Engineer: What surface of the target does this nanobody cover?

Analyst: The target is UPF0102 protein GXZ86_02520 from Eubacteriales, and the modelled site spans one face of a helix, with neighbouring strands and loops. All structures and outcomes here are computed predictions, not laboratory measurements.

Engineer: The target sequence is: MKKSYEKGLQGEQIAAQYLEAIGYKILKTRYRIIGGEIDLIVKDGDVTCFVEVKYRPDARLGDALDAITEKKLARIAYAKKVWLQEHPATKTRTDIVEITRAGVRLLKGE

The starting nanobody is: QVQLVETGGGLVQPGGSLRLSCTASGFTFSNNVMTWYRQAPGKQRELVAVILPFDGPSNYTDSVRGRFTISRDNTKNMVYLQMNSLKPEDTAVYYCNVAFKNSWGQGTQVTVSS

Predicted structure:
């Protein structure tokens, strides 16, 4: 398990490391269920944050980052609903972490 | 064990420059986020800069953006902080760190004074 993770998905792992470095607590990585997925679930103080990771380290000037499709938004919404049934939370937020050659951006939602 | 050794601090006049270095060992350096923190007397330790793994990008606290540059050399397991246009407010002990490790070096003193 640990050795496989070190060879596996780097974008979500890097985003998790970044979020921990800036003060967040990681609750779950790669939360996947039938019909849904969430890249990261974290705590920002008392707020439970559902994080989508956009990792494009080779993106150059003029390259566009992929928009989140309507289908993917539905899968995220379903996964959030399932998570919250098992882990009730009073405050939640949906965030995007963008990692490109140009920098790291955390887009906090509502 | 994780070991972090900071060097390159010193006394410098306002407007001057310093380059800090951090030698790291005891972990897989290239696939970890590295940070610089600083702590002034009587204040809490604060984040200064962060650099993502491999050839990843950097980010900075607002007070140093445009003046400081974090970089890494993954072949030498080193992290650097180039500090330009130094101000008295930058006076602090500077520490490097790895995101997931609770291991700190002795730090290196930077003093910006007339």
């Amino acid at each position: 398990m640990k050795k496989s993770y070190e060879k596996g998905l780097q974008g979500e792992q890097i985003a998790a490391q970044y979020l921990e470095a800036i003060g967040y607590k990681i609750l779950k990585t790669r939360y996947r269920i039938i019909g849904g997925e969430i890249d990261l679930i974290v705590k920002d103080g008392d707020v439970t944050c559902f994080v989508e990771v956009k990792y494009r380290p080779d993106a150059r000037l003029g390259d566009a980052l992929d928009a989140i499709t309507e289908k993917k938004l539905a899968r995220i919404a379903y996964a959030k609903k399932v998570w919250l049934q098992e882990h009730p939370a009073t405050k939640t937020r949906t965030d995007i972490v963008e990692i490109t050659r140009a920098g790291v951006r955390l887009l906090k939602g509502e | 064990q994780v070991q972090l050794v900071e060097t390159g601090g010193g006394l410098v006049q306002p407007g001057g420059s310093l380059r800090l270095s951090c030698t790291a060992s005891g972990f897989t350096f290239s696939n970890n986020v590295m940070t610089w923190y600083r702590q002034a007397p009587g204040k809490q330790r604060e984040l200064v800069a962060v650099i993502l793994p491999f050839d990843g990008p950097s980010n900075y606290t607002d007070s140093v953006r445009g003046r400081f540059t974090i970089s890494r050399d993954n072949t030498k397991n080193m992290v650097y902080l180039q500090m330009n246009s130094l101000k008295p407010e930058d006076t602090a002990v500077y520490y490097c760190n790895v995101a997931f490790k609770n291991s700190w070096g002795q730090g290196t003193q930077v003093t910006v004074s007339s």

Numbering runs sequentially along each chain, not by an antibody scheme. Each round mutates the template, meaning the best design so far. I'm deciding whether to order Pro53Leu, in the binder's CDR2 loop. Is it predicted to bind better or worse?

Analyst: The starting design has no reliable placement on the target, so Pro53 has no contacts to report. Predicted binding is worse, and the template stays. The variant cannot be placed either, which leaves the cause open.

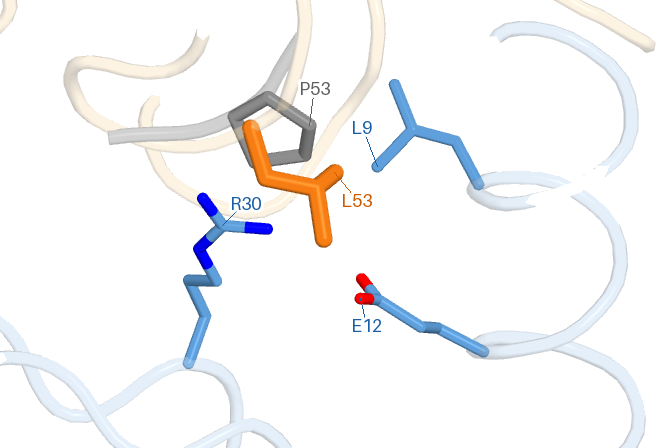
Pro53Leu is shown with the old side chain in gray, the new one in orange, and target residues Leu9, Glu12 and Arg30 in blue. The close-ups each come from a single predicted structure, whose polar contacts are dashed; a bond that most other predictions lack is treated as absent in the text.

Engineer: Does Leu52Asp, next door in CDR2, make it a weaker binder?

Analyst: Leu52 likewise has no assignable partners. Yes, the prediction is weaker, so leucine stays. This trades a hydrophobic side chain for a charged one, but neither design has a dependable pose to explain the result.

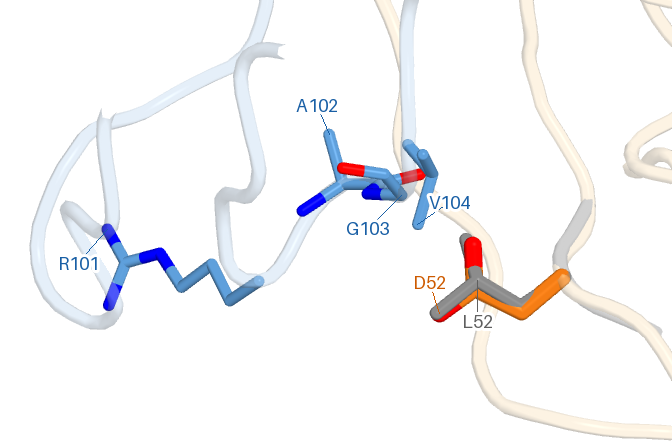
Leu52Asp is shown with target residues Arg101, Ala102, Gly103 and Val104.

Engineer: True or false: Phe100Met, in CDR3, weakens binding.

Analyst: Phe100's contacts are also unknown. False, predicted binding is stronger, and this becomes the template. The binder now has a credible pose, with Met100 resting against target Ala16, Gln17, Glu20 and Ile26, and its backbone hydrogen bonding to Glu20. Flexible methionine may fit between helix and strand more easily than a rigid ring.

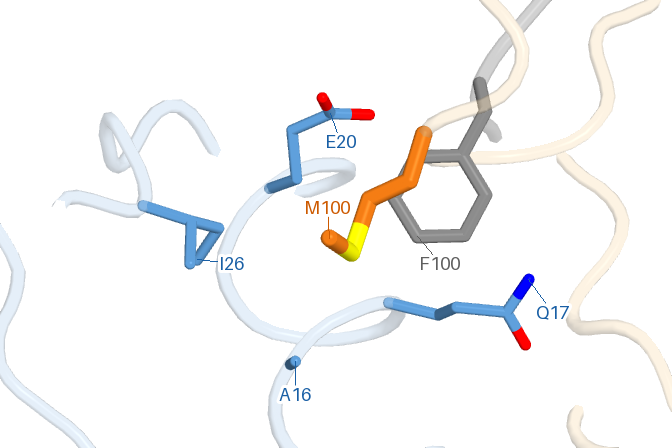
Phe100Met is shown with target residues Ala16, Gln17, Glu20 and Ile26.

Engineer: Is Leu52Arg harmful or helpful to the complex?

Analyst: In this template, Leu52 nestles against target Ile14, Tyr18 and Val104. The mutation is predicted to be very harmful and is dropped. The pose becomes uncertain, probably because a long, charged side chain suits that hydrophobic patch poorly.

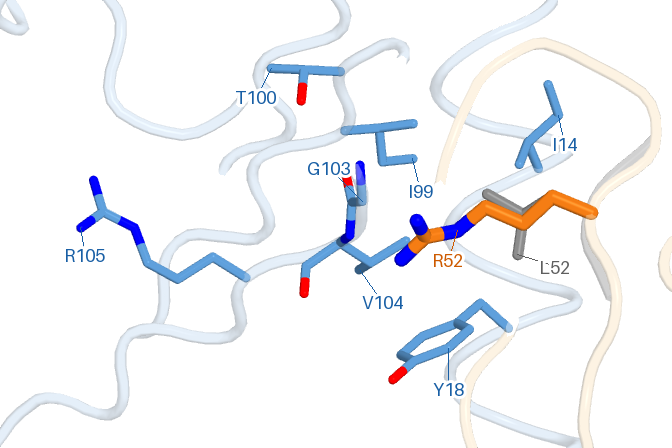
Leu52Arg is shown with target residues including Ile14, Tyr18, Ile99 and Val104.

Engineer: Is binding gained or reduced with Val50Ile, in CDR2?

Analyst: Val50 leans on target Tyr18. Predicted binding is greatly reduced, so valine stays. The variant has no trustworthy placement. Isoleucine adds just one carbon, which suggests there is little spare room beside that ring.

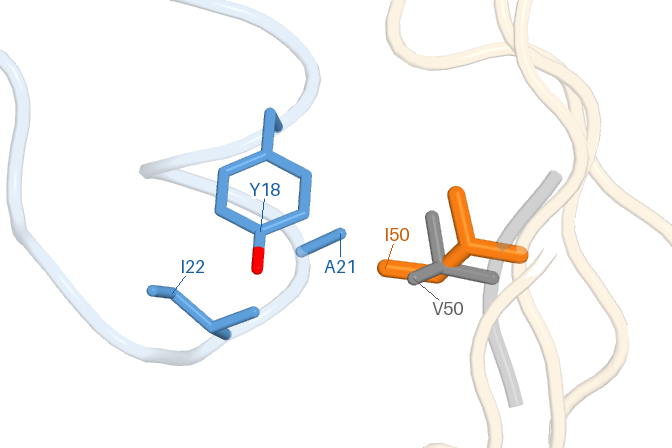
Val50Ile is shown with target residues Tyr18, Ala21 and Ile22.

Engineer: Suppose I order Ala99Tyr, in CDR3. Should I expect better or worse binding than the template's?

Analyst: Ala99 touches target Gln17 and hydrogen bonds to it through the binder's backbone. Expect far worse binding; the template is unchanged. No clear pose emerges, and a likely reason is that a bulky ring cannot fit where a methyl group sits close to the helix.

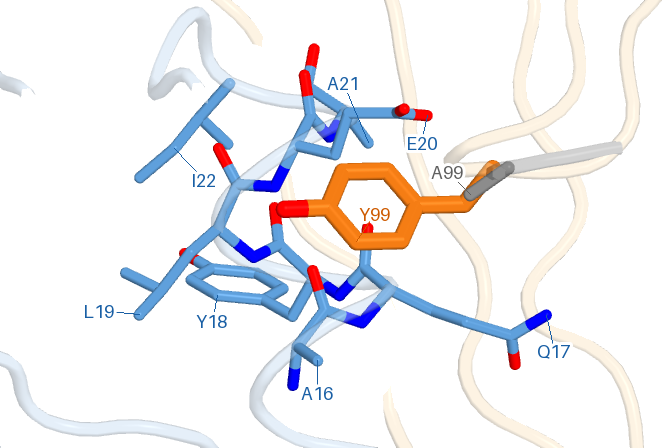
Ala99Tyr is shown with the target stretch from Ala16 to Ile22.

Engineer: Does Asn32Glu, in CDR1, weaken the binder?

Analyst: Asn32 hydrogen bonds to target Gln17. Yes, it is predicted to be much weaker, and is set aside. The new contacts cannot be assigned. Glutamate's negative charge may be unwelcome beside a helix that already carries target Glu20.

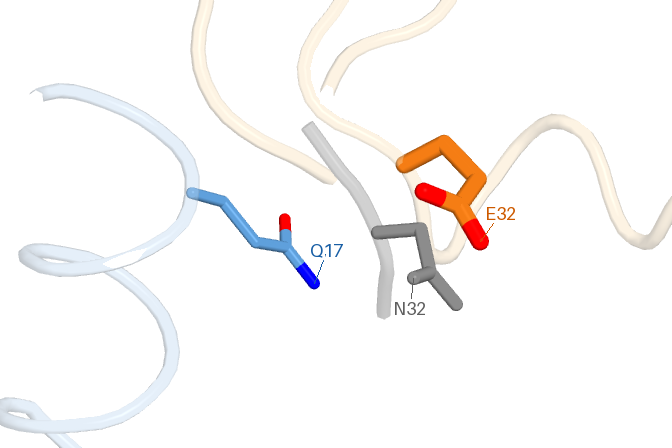
Asn32Glu is shown with target residue Gln17.

Engineer: True or false: Val33Leu, also in CDR1, makes a weaker binder.

Analyst: Val33 lies against target Gln17 and offers it a backbone hydrogen bond. True, modelled binding falls sharply, so valine is kept. The binder no longer has a definite position. Leucine reaches farther than valine and might push the backbone away from its partner.

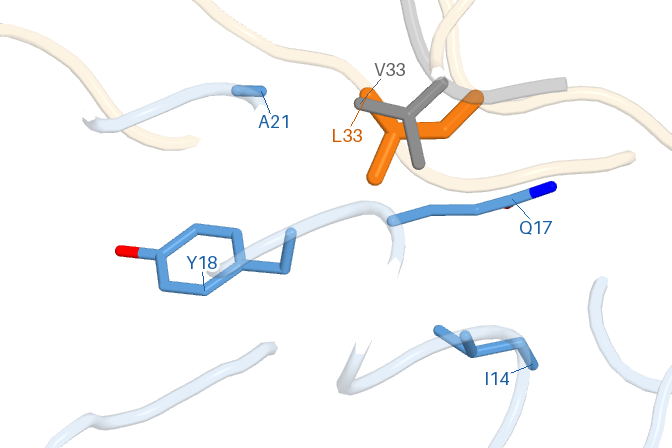
Val33Leu is shown with target residues Ile14, Gln17, Tyr18 and Ala21.

Engineer: Does Leu52Ala help or harm the complex?

Analyst: This shortens the leucine that meets target Ile14, Tyr18 and Val104. The predicted harm is large, and Leu52 remains. The pose is unresolved. Alanine is nonpolar too, so the patch seems to need enough bulk to cover it.

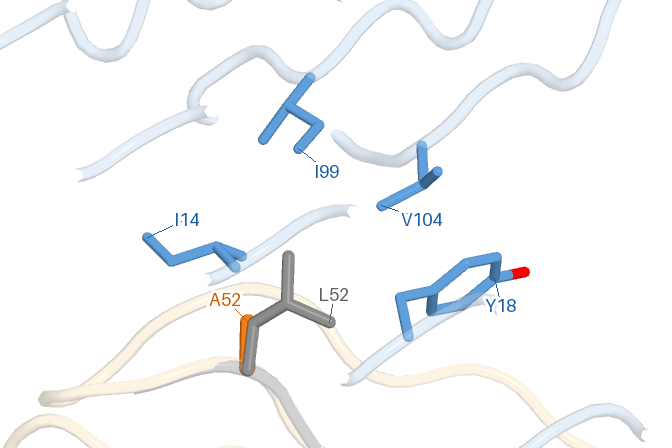
Leu52Ala is shown with target residues Ile14, Tyr18, Ile99 and Val104.

Engineer: Is binding gained or reduced with the CDR2 pair Phe54Leu/Pro57Ala?

Analyst: Phe54 only grazes target Gln10, while the binder's Pro57 sits against target Ala102 and Gly103. Computed binding is much reduced, and neither mutation is kept. There is no reliable pose. Losing proline could loosen the loop, but the two effects cannot be separated.

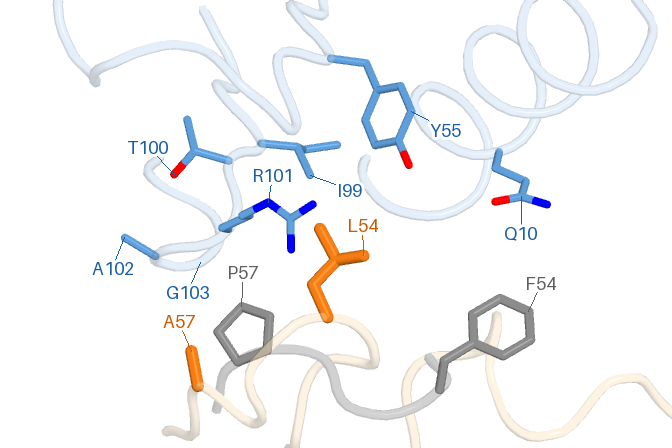
Phe54Leu/Pro57Ala is shown with target residues including Gln10, Tyr55, Ala102 and Gly103.

Engineer: If I order Pro53Asn, is it likely to bind better or worse?

Analyst: Pro53 rests on target Ile14 in the template. Predicted binding is far worse, so proline stays. The variant's placement is uncertain. Asparagine puts a polar amide by a hydrophobic residue and frees a backbone that proline restrains; either could matter.

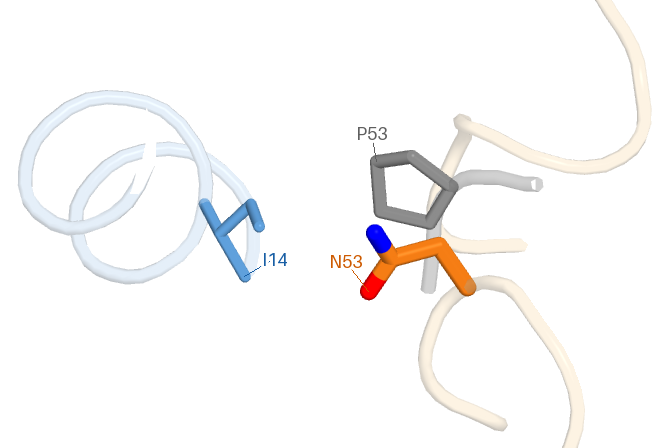
Pro53Asn is shown with target residue Ile14.

Engineer: Does Ala99Ser make binding weaker?

Analyst: Ala99 has that close contact and backbone hydrogen bond with target Gln17. Yes, the prediction is weaker, and alanine is retained. Serine still touches Gln17 and hydrogen bonds to that residue's backbone, but the original bond is gone, and binder Met100 loses target Ile26. The penalty is milder than tyrosine's, consistent with a tight space where even a hydroxyl shifts CDR3.

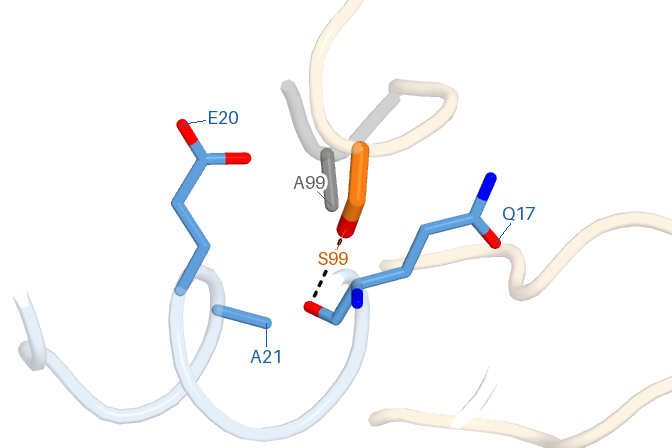
Ala99Ser is shown with target residues Gln17, Glu20 and Ala21.

Engineer: True or false: Pro53Met weakens the binder.

Analyst: This replaces the ring lying on target Ile14. True, predicted binding is much weaker, and the template holds. Methionine's contacts cannot be established, but hydrophobic character alone apparently does not substitute for proline.

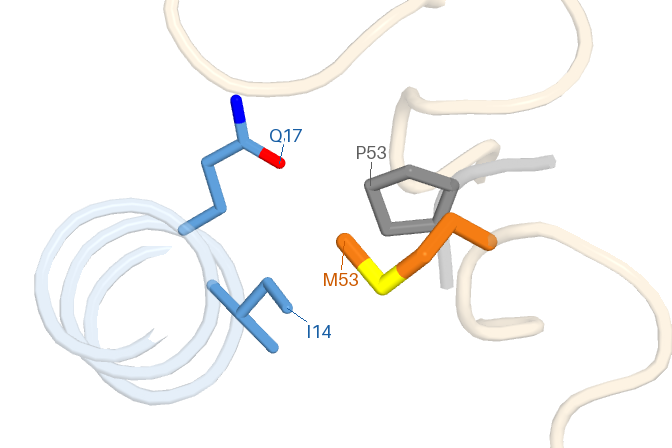
Pro53Met is shown with target residues Ile14 and Gln17.

Engineer: Is Asn32Val/Pro53Gly, spanning CDR1 and CDR2, harmful or helpful?

Analyst: Asn32 supplies a hydrogen bond to target Gln17, and Pro53 contacts target Ile14. The pair is predicted to be very harmful and is discarded. No dependable pose remains. Valine's side chain cannot hydrogen bond, and glycine makes a loop more flexible, but neither can be blamed alone.

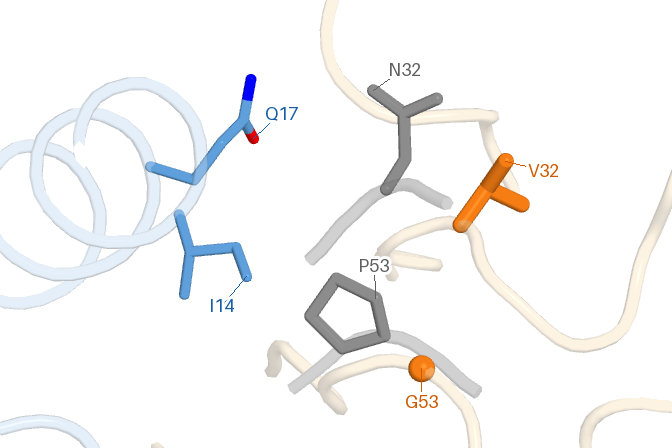
Asn32Val/Pro53Gly is shown with target residues Ile14 and Gln17.

Engineer: Is binding gained or reduced with Pro53Trp?

Analyst: The contact at stake is again with target Ile14. Modelled binding is heavily reduced, so Pro53 stays. The variant cannot be placed with confidence. Tryptophan may be too large, though the losses with such different replacements suggest that proline's compact shape and backbone restraint are what count.

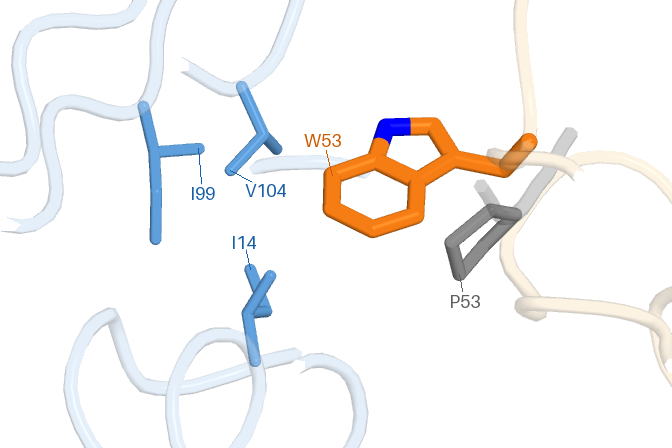
Pro53Trp is shown with target residues Ile14, Ile99 and Val104.

Engineer: I'm considering ordering Leu52Ser. Better or worse than the template?

Analyst: Leu52 covers target Ile14, Tyr18 and Val104. The prediction is far worse, and leucine is kept. The binding arrangement is unclear. Small, polar serine probably leaves the patch poorly covered, and along with aspartate, arginine and alanine it points to a need for nonpolar bulk.

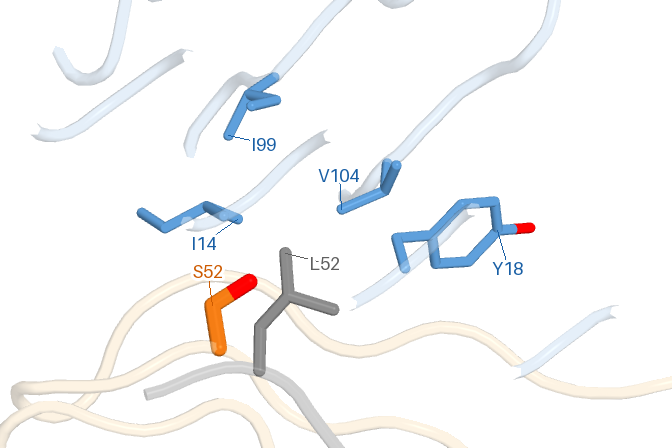
Leu52Ser is shown with target residues Ile14, Tyr18, Ile99 and Val104.

Engineer: Does Asn32Tyr/Phe54Ile make a weaker binder?

Analyst: Asn32 hydrogen bonds to target Gln17, and Phe54 just brushes target Gln10. No, it is predicted to be stronger, and both mutations join the template. Tyr32 lies against Gln17, while Ile54 meets target Tyr55. Binder Pro57 loses target Ala102, and Ala99 loses its backbone bond to Gln17. The new packing may outweigh those losses, though neither mutation can take the credit alone. Asparagine's hydrogen bond appears dispensable in this combination.

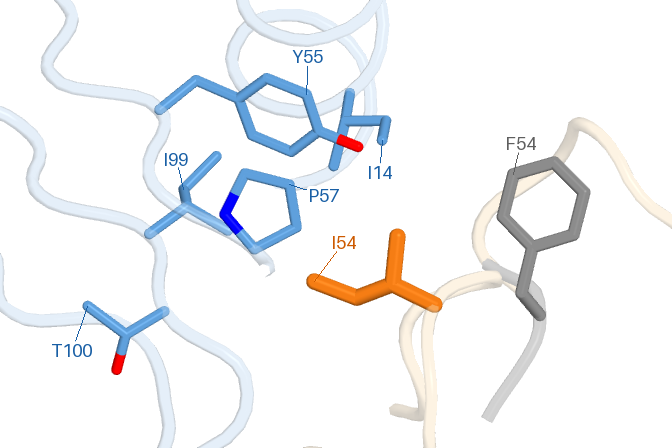
Phe54Ile is shown with target residues Ile14, Tyr55, Pro57, Ile99 and Thr100.

Engineer: True or false: Gly56Thr, in CDR2, weakens binding.

Analyst: Gly56 has no consistent contact with the target. False, predicted binding is far stronger, and this becomes the template. Thr56 hydrogen bonds to the backbone of target Thr100 and Arg101 and presses against Arg101 and Gly103. Its hydroxyl and methyl groups plausibly anchor a turn that glycine leaves unused.

Elsewhere, binder Asn31 gains a backbone hydrogen bond to target Gln17, Ile54 reaches target Arg101, and Asn59 reaches target Ile22. Leu52 gives up target Tyr18, and binder Pro57 leaves target Gly103, so some of the benefit may come from a wider adjustment.

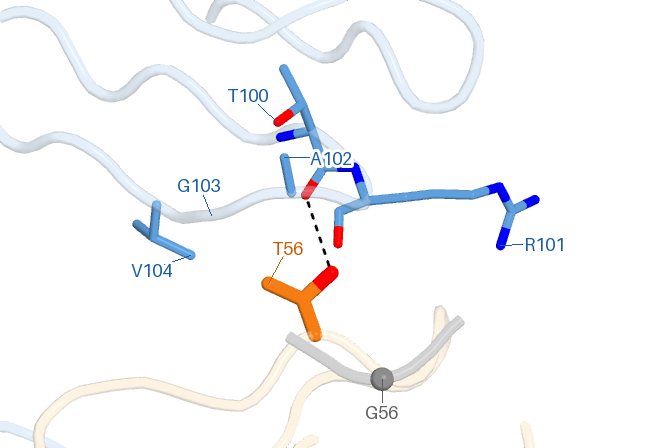
Gly56Thr is shown with the target stretch from Thr100 to Val104.

Engineer: Which design comes out best overall?

Analyst: The one carrying Asn32Tyr/Phe54Ile/Gly56Thr/Phe100Met. It is predicted to bind far better than the start, with a confidently modelled interface.

Its sequence is: QVQLVETGGGLVQPGGSLRLSCTASGFTFSNYVMTWYRQAPGKQRELVAVILPIDTPSNYTDSVRGRFTISRDNTKNMVYLQMNSLKPEDTAVYYCNVAMKNSWGQGTQVTVSS

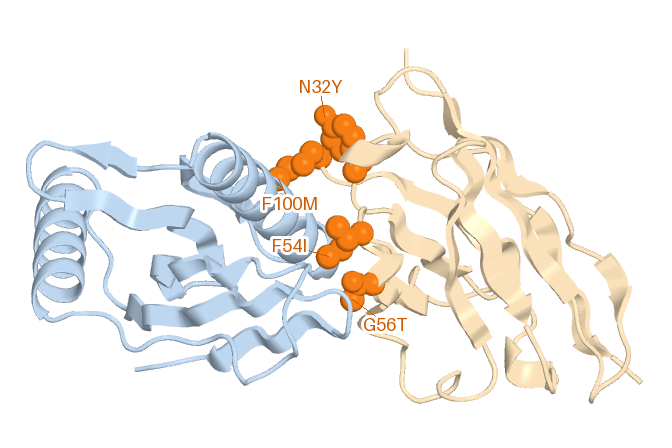
The whole final complex is shown with the target in pale blue, the binder in pale orange, and side chains that differ from the start as orange spheres.

Engineer: So what does this target want from a binder?

Analyst: Along the helix, the predictions favor surrounding target Gln17, with backbone hydrogen bonds from binder Asn31 and Val33 and packing from Tyr32, Val33 and a small Ala99. They favor flexible methionine at binder position 100, reaching target Ala16, Glu20 and Ile26. Binder Tyr37, in the framework, hydrogen bonds to the backbone of target Ala21, and Asn59 to target Tyr18, though no round tests either.

In CDR2, they favor hydrophobic Leu52 against target Ile14, Ile99 and Val104, rigid Pro53 on Ile14, and a threonine at 56 that can bond to the backbone of target Thr100 and Arg101. Binder Ile54 fits against target Tyr55 and Arg101, but its benefit is seen only together with Tyr32.

The predictions argue against small or charged residues at binder position 52, replacing Pro53, glutamate at 32, and extra bulk at 33, 50 or 99, where even one added carbon or oxygen lowers expected binding.